Mutating a helical minibinder against GrpE

The starting design was a minibinder of 68 residues, folded into three helices, with the first two lying against a helical surface of its target, the protein GrpE from Actinomycetota. Every structure and outcome here came from computer prediction, and none from a laboratory measurement.

The target sequence: MSPDSSKEELQAEADETEVVSSETETPADSPIEDEKDELSQLISERDSYLDDLQRVTAEFSNFRKQSAKRSAEVGARSQAELIEKLLPVLDACDLAIEHGANDVAPIREALITAFEPSGLQVLDPLDSVFDPTCHEAVLHEASEENQGSNEQIVIEVLRRGYIWSDHVLRPAMVKVRG

The starting binder: GEDELEEIAEKILKKILKQIKKMAKRGNKKGAAYLIKLAYMIVLAITGDKKKAKRVEKKYKKIAKKLQ

Backbone model:
């Protein structure tokens, strides 16, 4: 009888009970069946609680992972928003320096240097080849010579651009020739 | 995080104050006023704390006045 063999396997594992001799006393079918049913029900309830605990633990672990990921993503976005608020300050520095307020230059440099380790890069591409991924050409000057170059050259930087951690925050506004 | 931003702000403010004192001693009232406003804008942008930016602005105005 397969069911009784399975039950004996369970009893063999619970060797600590010298009540193993309960079989020796040839227990009455009715009382033993009632005890088996009650024990089986308690084991089933325990296993159900363990499964629930495992599921809740896994769900909590997943929730903690997602919360940490979300928190990191919010932090990175906040840094970009902070740097975007500094761009008007840097523009004000640039304007003042252009009008001869050279004492502003060390302040502008200190701002740039303070944020370079965190990922700030300045786009000031005068005399460089125009790069549409990070430059915005708002003025064009035709080349007077047909020298065969297909490249547009930045001949004036109207407003500096900025990169933050490999993302273009704002392109440089430029005048190009070509 | 926040401690790093405060440290950056303090470094930049020291440099701004040095230039404010320089302009005030030379009698450049407009230049000093411009740098004081720049200090306000920088503190506000870095810390997001308007009250702190106002305190720095008032402090630097007093310093510039005494050197003029």
């Amino acid at each position: 009888m397969s069911p009784d063999s399975s039950k004996e396997e369970l009893q063999a594992e619970a060797d600590e009970t010298e009540v193993v001799s309960s079989e020796t006393e040839t227990p009455a079918d009715s009382p033993i069946e009632d005890e088996k049913d009650e024990l089986s029900q308690l084991i089933s309830e325990r296993d159900s609680y363990l499964d629930d605990l495992q599921r809740v633990t896994a769900e909590f672990s997943n929730f903690r992972k997602q919360s940490a990921k979300r928190s990191a993503e919010v932090g990175a976005r906040s840094q970009a928003e902070l740097i975007e608020k500094l761009l008007p300050v840097l523009d004000a520095c640039d304007l003042a320096i252009e009008h001869g307020a050279n004492d502003v230059a060390p302040i502008r440099e200190a701002l740039i240097t303070a944020f370079e380790p965190s990922g700030l890069q300045v786009l000031d591409p005068l005399d460089s080849v125009f790069d549409p991924t990070c430059h915005e050409a708002v003025l064009h000057e035709a080349s007077e010579e047909n020298q065969g170059s297909n490249e547009q050259i930045v001949i004036e930087v109207l407003r500096r651009g900025y990169i933050w951690s490999d993302h273009v925050l704002r392109p440089a506004m430029v005048k190009v020739r070509g | 995080g926040e401690d790093e931003l405060e440290e950056i702000a303090e470094k930049i403010l020291k440099k701004i104050l040095k230039q404010i004192k320089k302009m005030a001693k030379r009698g450049n009232k407009k230049g000093a006023a411009y740098l004081i406003k720049l200090a306000y804008m920088i503190v506000l942008a870095i810390t997001g704390d308007k009250k702190k930016a106002k305190r720095v602005e008032k402090k630097y105005k007093k310093i510039a006045k005494k050197l003029q």

Let us walk along that interface. On the binder's first helix, L5 lay against target L82, I8 against target A114 and F115, and I12 against target A110 and L111. Binder K15 also reached target A110, while binder I16 and Q19 shared target I107. At the end of the helix, binder K22 and R26 formed salt bridges with target D103, and binder M23 rested against the same aspartate.

On the binder's second helix, Y34 hydrogen-bonded to the backbone of target A92 and touched target A96 and V104. Binder L35, L38, M41, I42 and A45 followed, together covering a mostly nonpolar strip of the target: K85, L86, V89, C93, I107 and L111. Each round mutated the best design so far, the incumbent, and was judged against it.

1. K15E and Q19K came together, and the variant ranked far lower than the starting design. The original binder residues had leaned on target A110 and I107, and the variant could not be placed reliably. Reversing one charge and adding another beside nonpolar residues may have been costly, but this round could not separate the two.

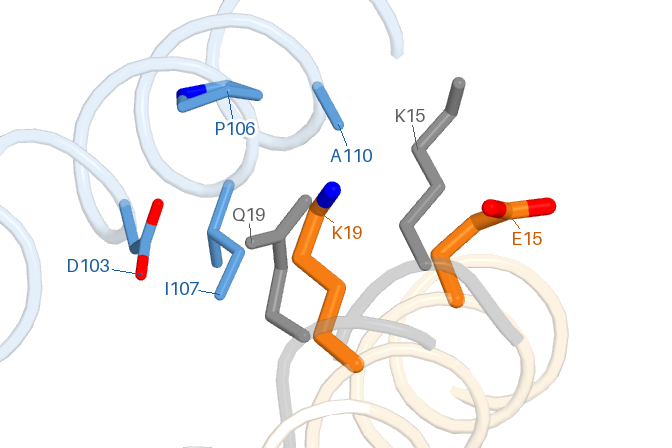
Binder mutations K15E and Q19K, with old side chains in gray and new ones in orange, beside target D103, P106, I107 and A110 in blue. Only one of the repeated predictions is pictured each time, with dashes for its possible hydrogen bonds; the discussion ignores those that don't recur across predictions.

2. The combination K22R, M23H and I42D was predicted to destabilize the complex greatly. Binder K22 and M23 had engaged target D103, and binder I42 had nestled against target V89 and L111. No trustworthy arrangement emerged. The aspartate was the likeliest culprit, since a carboxylate pays heavily for leaving water, though it was not tested alone.

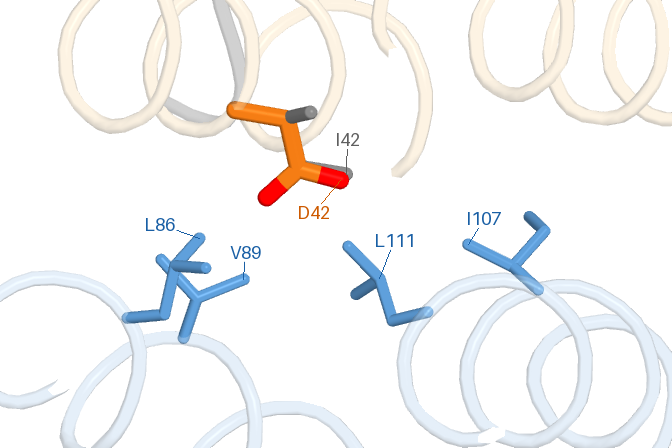
I42D, overlaid on the earlier pose, with target L86, V89, I107 and L111.

3. Q19K by itself ranked far worse. Glutamine had rested on target I107, whereas with lysine the binder's position became uncertain. Perhaps a charge was poorly tolerated against that isoleucine, even with target D103 nearby. This mutation was enough to account for the first round, leaving the effect of K15E unknown.

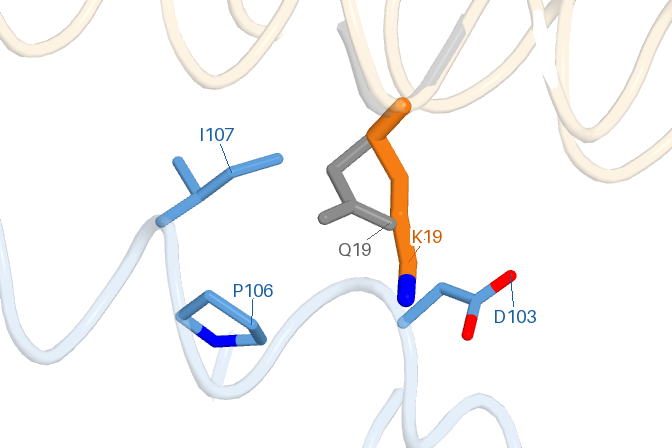
Q19K, superimposed on the earlier pose, near target D103, P106 and I107.

4. I8M was computed to be unfavorable. The binder's isoleucine had fitted against target A114 and F115, and the variant gave no dependable contacts to compare. Methionine is also nonpolar, but longer and more flexible, which suggested that shape mattered here as well as greasiness.

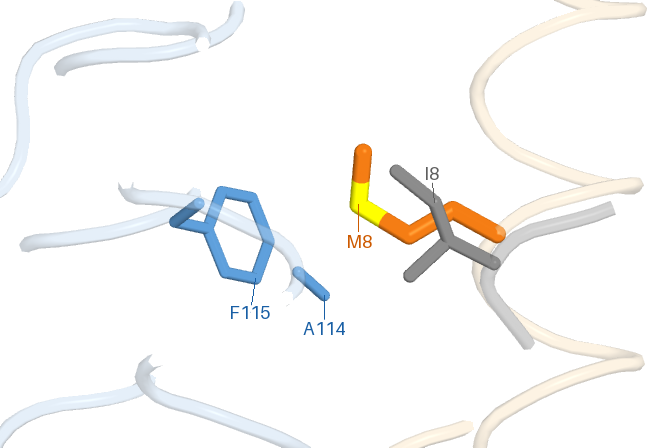
I8M beside target A114 and F115.

5. With I8G and I42V, the design ranked far below the incumbent. Both mutations removed carbon from nonpolar contacts, the first with target A114 and F115, the second with target V89 and L111. Glycine also tends to loosen a helix. Either effect might explain why the prediction found no clear way to seat the binder.

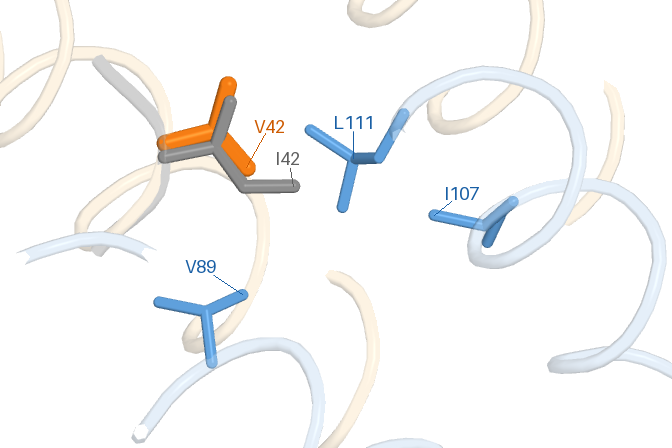
I42V, laid over the earlier pose, with target V89, I107 and L111.

6. Pairing I12L with A45G was expected to hurt badly. Binder I12 had met target A110 and L111, and binder A45 had met target K85 and L86; the new geometry was unresolved. Leucine branches at a different carbon, and glycine gives up alanine's methyl group, so small changes may have spoiled a close fit.

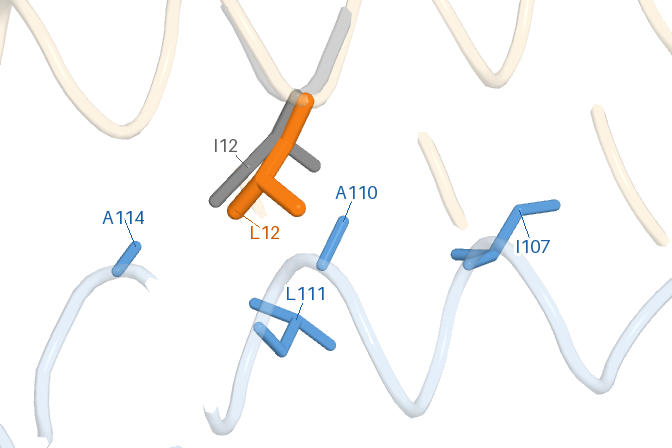
I12L, overlaid on the earlier pose, among target I107, A110, L111 and A114.

7. G1S and K59R ranked higher, and both were carried forward in a new incumbent. Neither binder position had held a steady contact before. Now the serine grazed target Q79, while the arginine, on the third helix, still had no regular partner. The binder shifted, bringing its L5 against target F115. That added packing may have helped, but neither mutation could be credited individually.

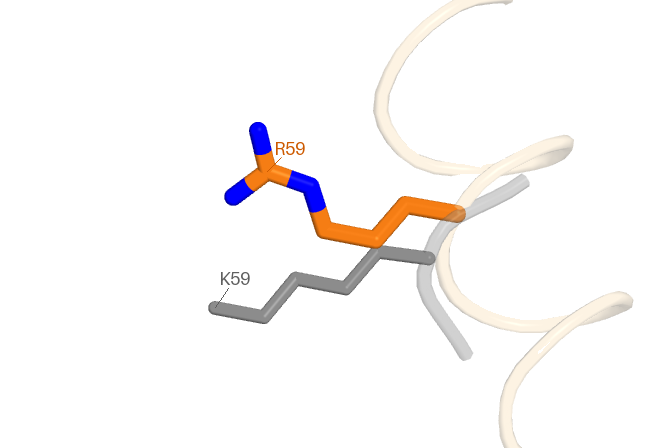
K59R, with no target residue near enough to draw.

8. L38I, M41F and I42R together were computed to be highly unfavorable. The replaced side chains had covered target C93, V89 and L111, and no credible placement remained. An arginine facing that oily patch was a plausible cause, echoing the earlier aspartate, although the bulkier phenylalanine could also have interfered.

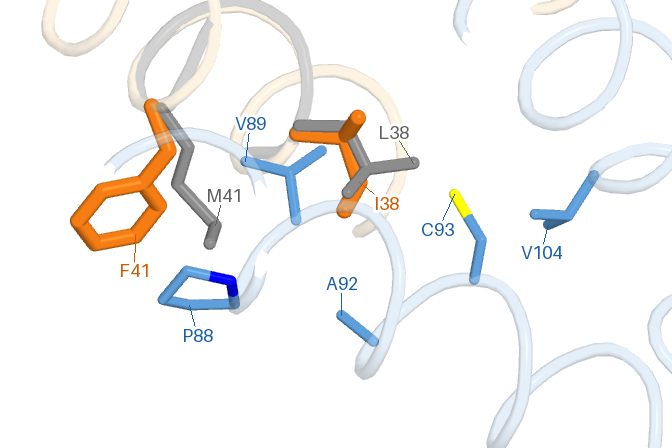
L38I and M41F, superimposed on the earlier pose, with target P88, V89, A92, C93 and V104.

9. E10R, a single charge reversal on the first helix, ranked lower. Neither glutamate nor arginine touched the target consistently. The binder moved, and its L38 even regained a contact with target I107, so the contacts did not explain the result.

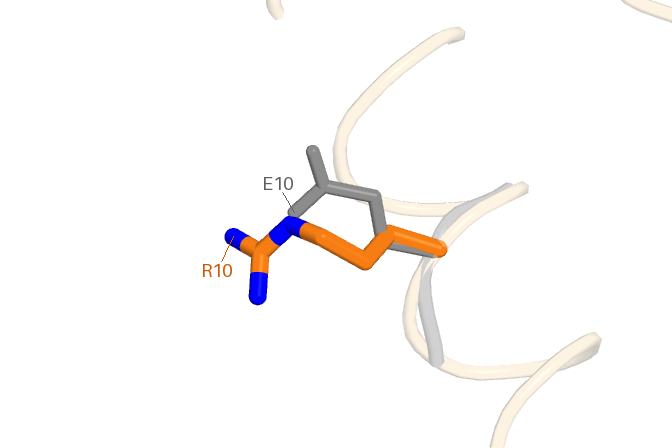
E10R, with no target residue within drawing distance.

10. Next came Q19L, Y34W and L38K, which were predicted to destabilize the complex severely. Binder Q19 had touched target I107, binder Y34 had bonded to the backbone of target A92, and binder L38 had covered target C93. With no reliable structure for the variant, we can only infer that the larger ring, the missing hydroxyl or a buried lysine caused trouble.

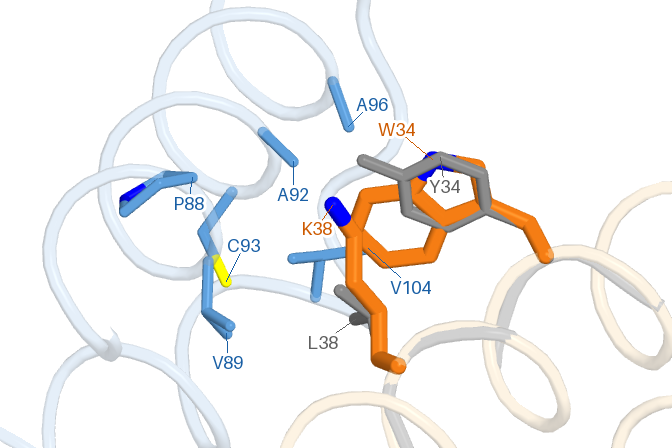
Y34W and L38K, laid over the earlier pose, near target V89, A92, C93, A96 and V104.

11. A variant carrying M23Q, Y34I and A45D ranked far worse. Its contacts were too uncertain to read. Binder M23 had adjoined target D103, but the other two changes looked more disruptive: isoleucine could not supply tyrosine's hydrogen bond to target A92, and aspartate put a charge where a small alanine had tucked against target K85 and L86.

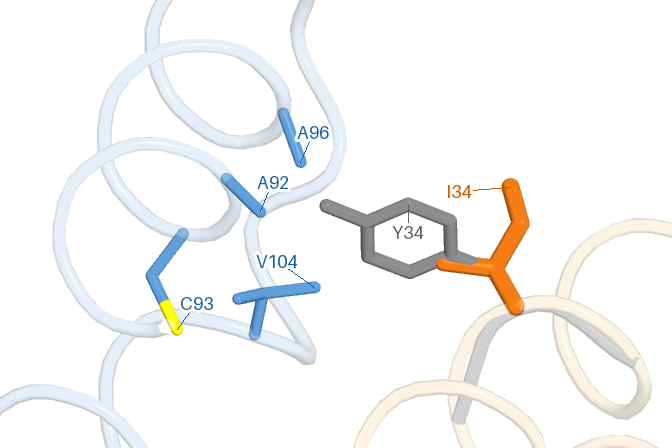
Y34I, overlaid on the earlier pose, with target A92, C93, A96 and V104.

12. Q19Y with Y34E was expected to hurt a great deal. The first put a large ring where glutamine had met target I107, and the second replaced the ring covering target A92, A96 and V104 with a carboxylate. The binder found no convincing seat, possibly because glutamate was a poor match for those three nonpolar residues.

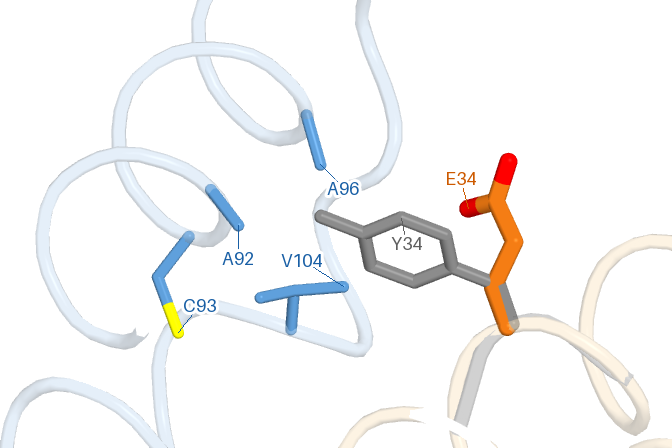
Y34E, superimposed on the earlier pose, facing target A92, C93, A96 and V104.

13. Q19F, M41V and I46F ranked much lower. In the incumbent, binder Q19 and M41 had lain on target I107 and V89, while binder I46 only brushed target L82. Two new rings might have crowded the interface, and valine might have fallen short of methionine's reach, but the modelled complex was too uncertain to tell.

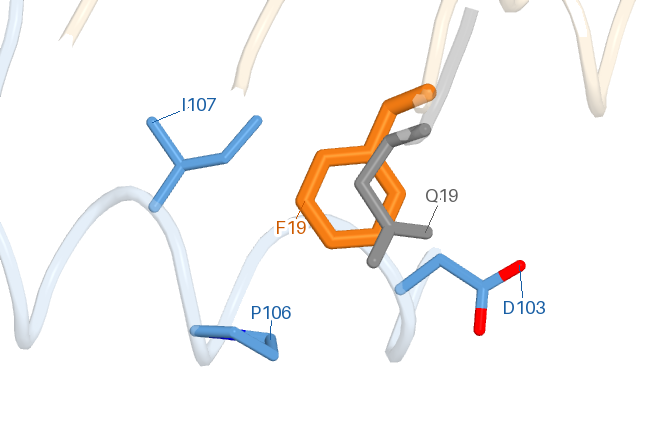
Q19F next to target D103, P106 and I107.

14. The set K15V, R26L and A45L was computed to be strongly unfavorable. It altered the contact with target A110, removed the charge behind a salt bridge to target D103, and enlarged the side chain facing target K85 and L86. No firm placement resulted, and lost attraction and crowding were both reasonable explanations.

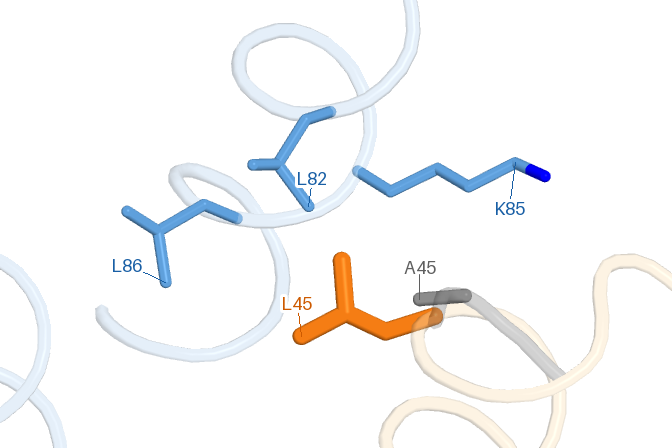
A45L beside target L82, K85 and L86.

15. I16T, Q19T and A45G ranked worse. Binder T16 kept the contact with target I107, but binder T19 left it for target D103, and binder G45 merely skimmed target L82 and L86. As the binder shifted, its I46 gained target L86 while its I42 lost target V89 and L111. Thinner coverage of the nonpolar strip probably outweighed the gain.

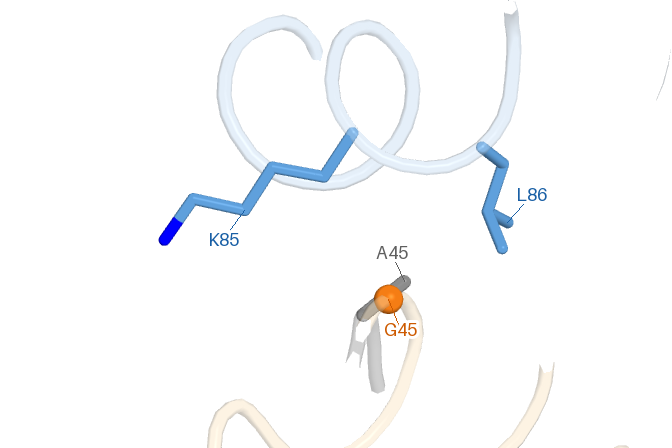
A45G with target K85 and L86.

16. L17Q, I42L and K52L were predicted to stabilize the complex, and all three passed into the incumbent. Two binder positions without steady partners acquired them: Q17 hydrogen-bonded to target T57, and L52 settled against target F63. Binder L42 only lightly touched the patch that isoleucine had covered. In the shifted arrangement, binder L5 met target Q79, binder E6 hydrogen-bonded to target S67, and binder E10 lay on target F60. In exchange, binder Y34 lost its backbone hydrogen bond, and binder L35 and A45 lost target I107 and L86, respectively. Engaging another stretch of the target seemingly repaid those losses, though no single mutation was isolated.

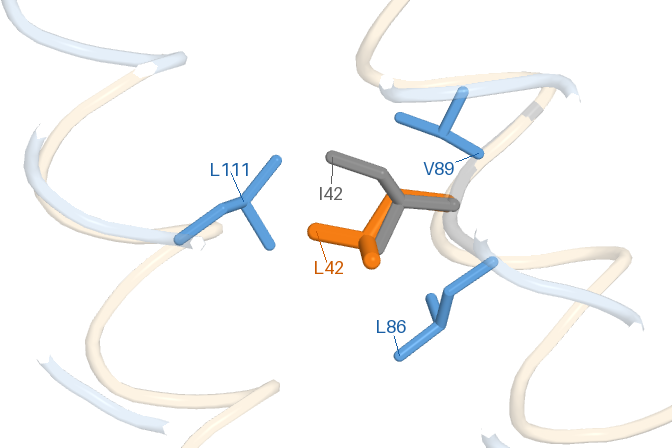
I42L, with the old binder laid onto the new pose, near target L86, V89 and L111.

17. M23F and L52F ranked far lower than that new incumbent. Binder F23 stayed on target D103, and binder F52 spread from target F63 to target E59 and F60 as well. Binder V43 and D49 also gained target F60 and F63, respectively. However, binder K15 lost target I107, and binder Q19 lost a hydrogen bond to the backbone of target D103. The rings may have pried the first helix away; added contacts did not ensure a better prediction.

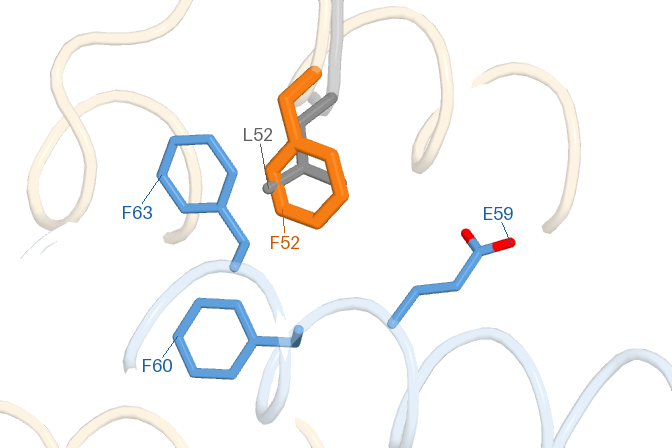
L52F against target E59, F60 and F63.

18. L38I, this time alone, ranked better and was kept. Leucine and isoleucine both touched target A92, C93 and V104, so the partners did not explain the gain, though a snugger fit was possible. The same mutation had appeared in round 8, where its companions or the earlier binding arrangement presumably masked any benefit.

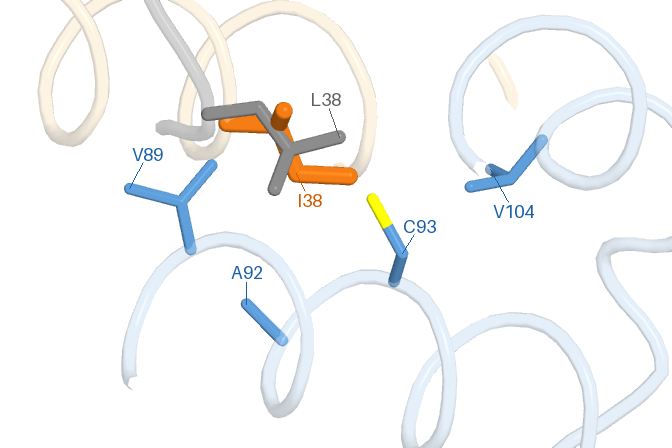
L38I among target V89, A92, C93 and V104.

The best design overall came from round 18. It carried G1S, L17Q, L38I, I42L, K52L and K59R, ranked far better than the start, and had a confidently predicted interface.

The final binder: SEDELEEIAEKILKKIQKQIKKMAKRGNKKGAAYLIKIAYMLVLAITGDKKLAKRVEKRYKKIAKKLQ

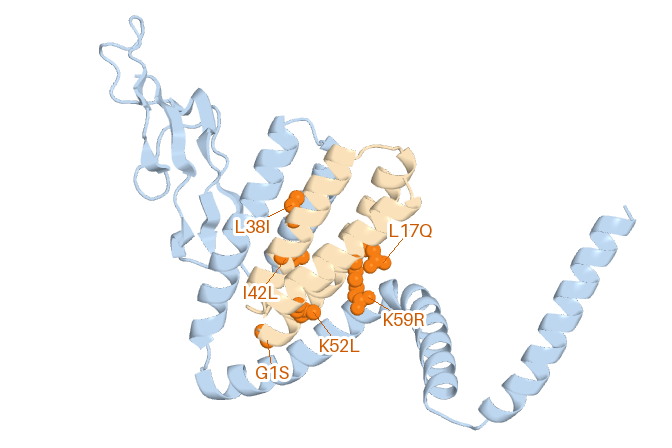
The whole final complex, with the target in pale blue, the binder in pale orange, and side chains that differ from the start as orange spheres.

So what does this target want from a binder? First, the predictions favored closely fitted nonpolar side chains along its hydrophobic face. Binder L5, I8, I12 and I16 covered target L82, F115, L111 and I107, while binder Y34, I38, M41 and A45 covered target A96, C93, V89 and K85. Single mutations supported isoleucine at binder positions 8 and 38, and glutamine over lysine at 19, where it ended up bonded to the backbone of target D103. The case for tyrosine at 34, alanine at 45 and an aliphatic residue at 42 rested on combined mutations.

Second, the predictions favored reaching the target's helical stretch from Y49 to S71. Binder I46, T47 and L52 gathered around target F60 and F63, with complementary charges nearby: binder E7 and E10 paired with target R64, binder R55 with target E59, and binder R59 with target D52.

Finally, the predictions disfavored arginine at binder position 10, and variants with charges at 19, 34, 38, 42 or 45, glycines in the contacting helices, or extra aromatic bulk at the interface. Most of those changes came in groups, so they are best read as patterns to avoid, with the cost of each one still uncertain.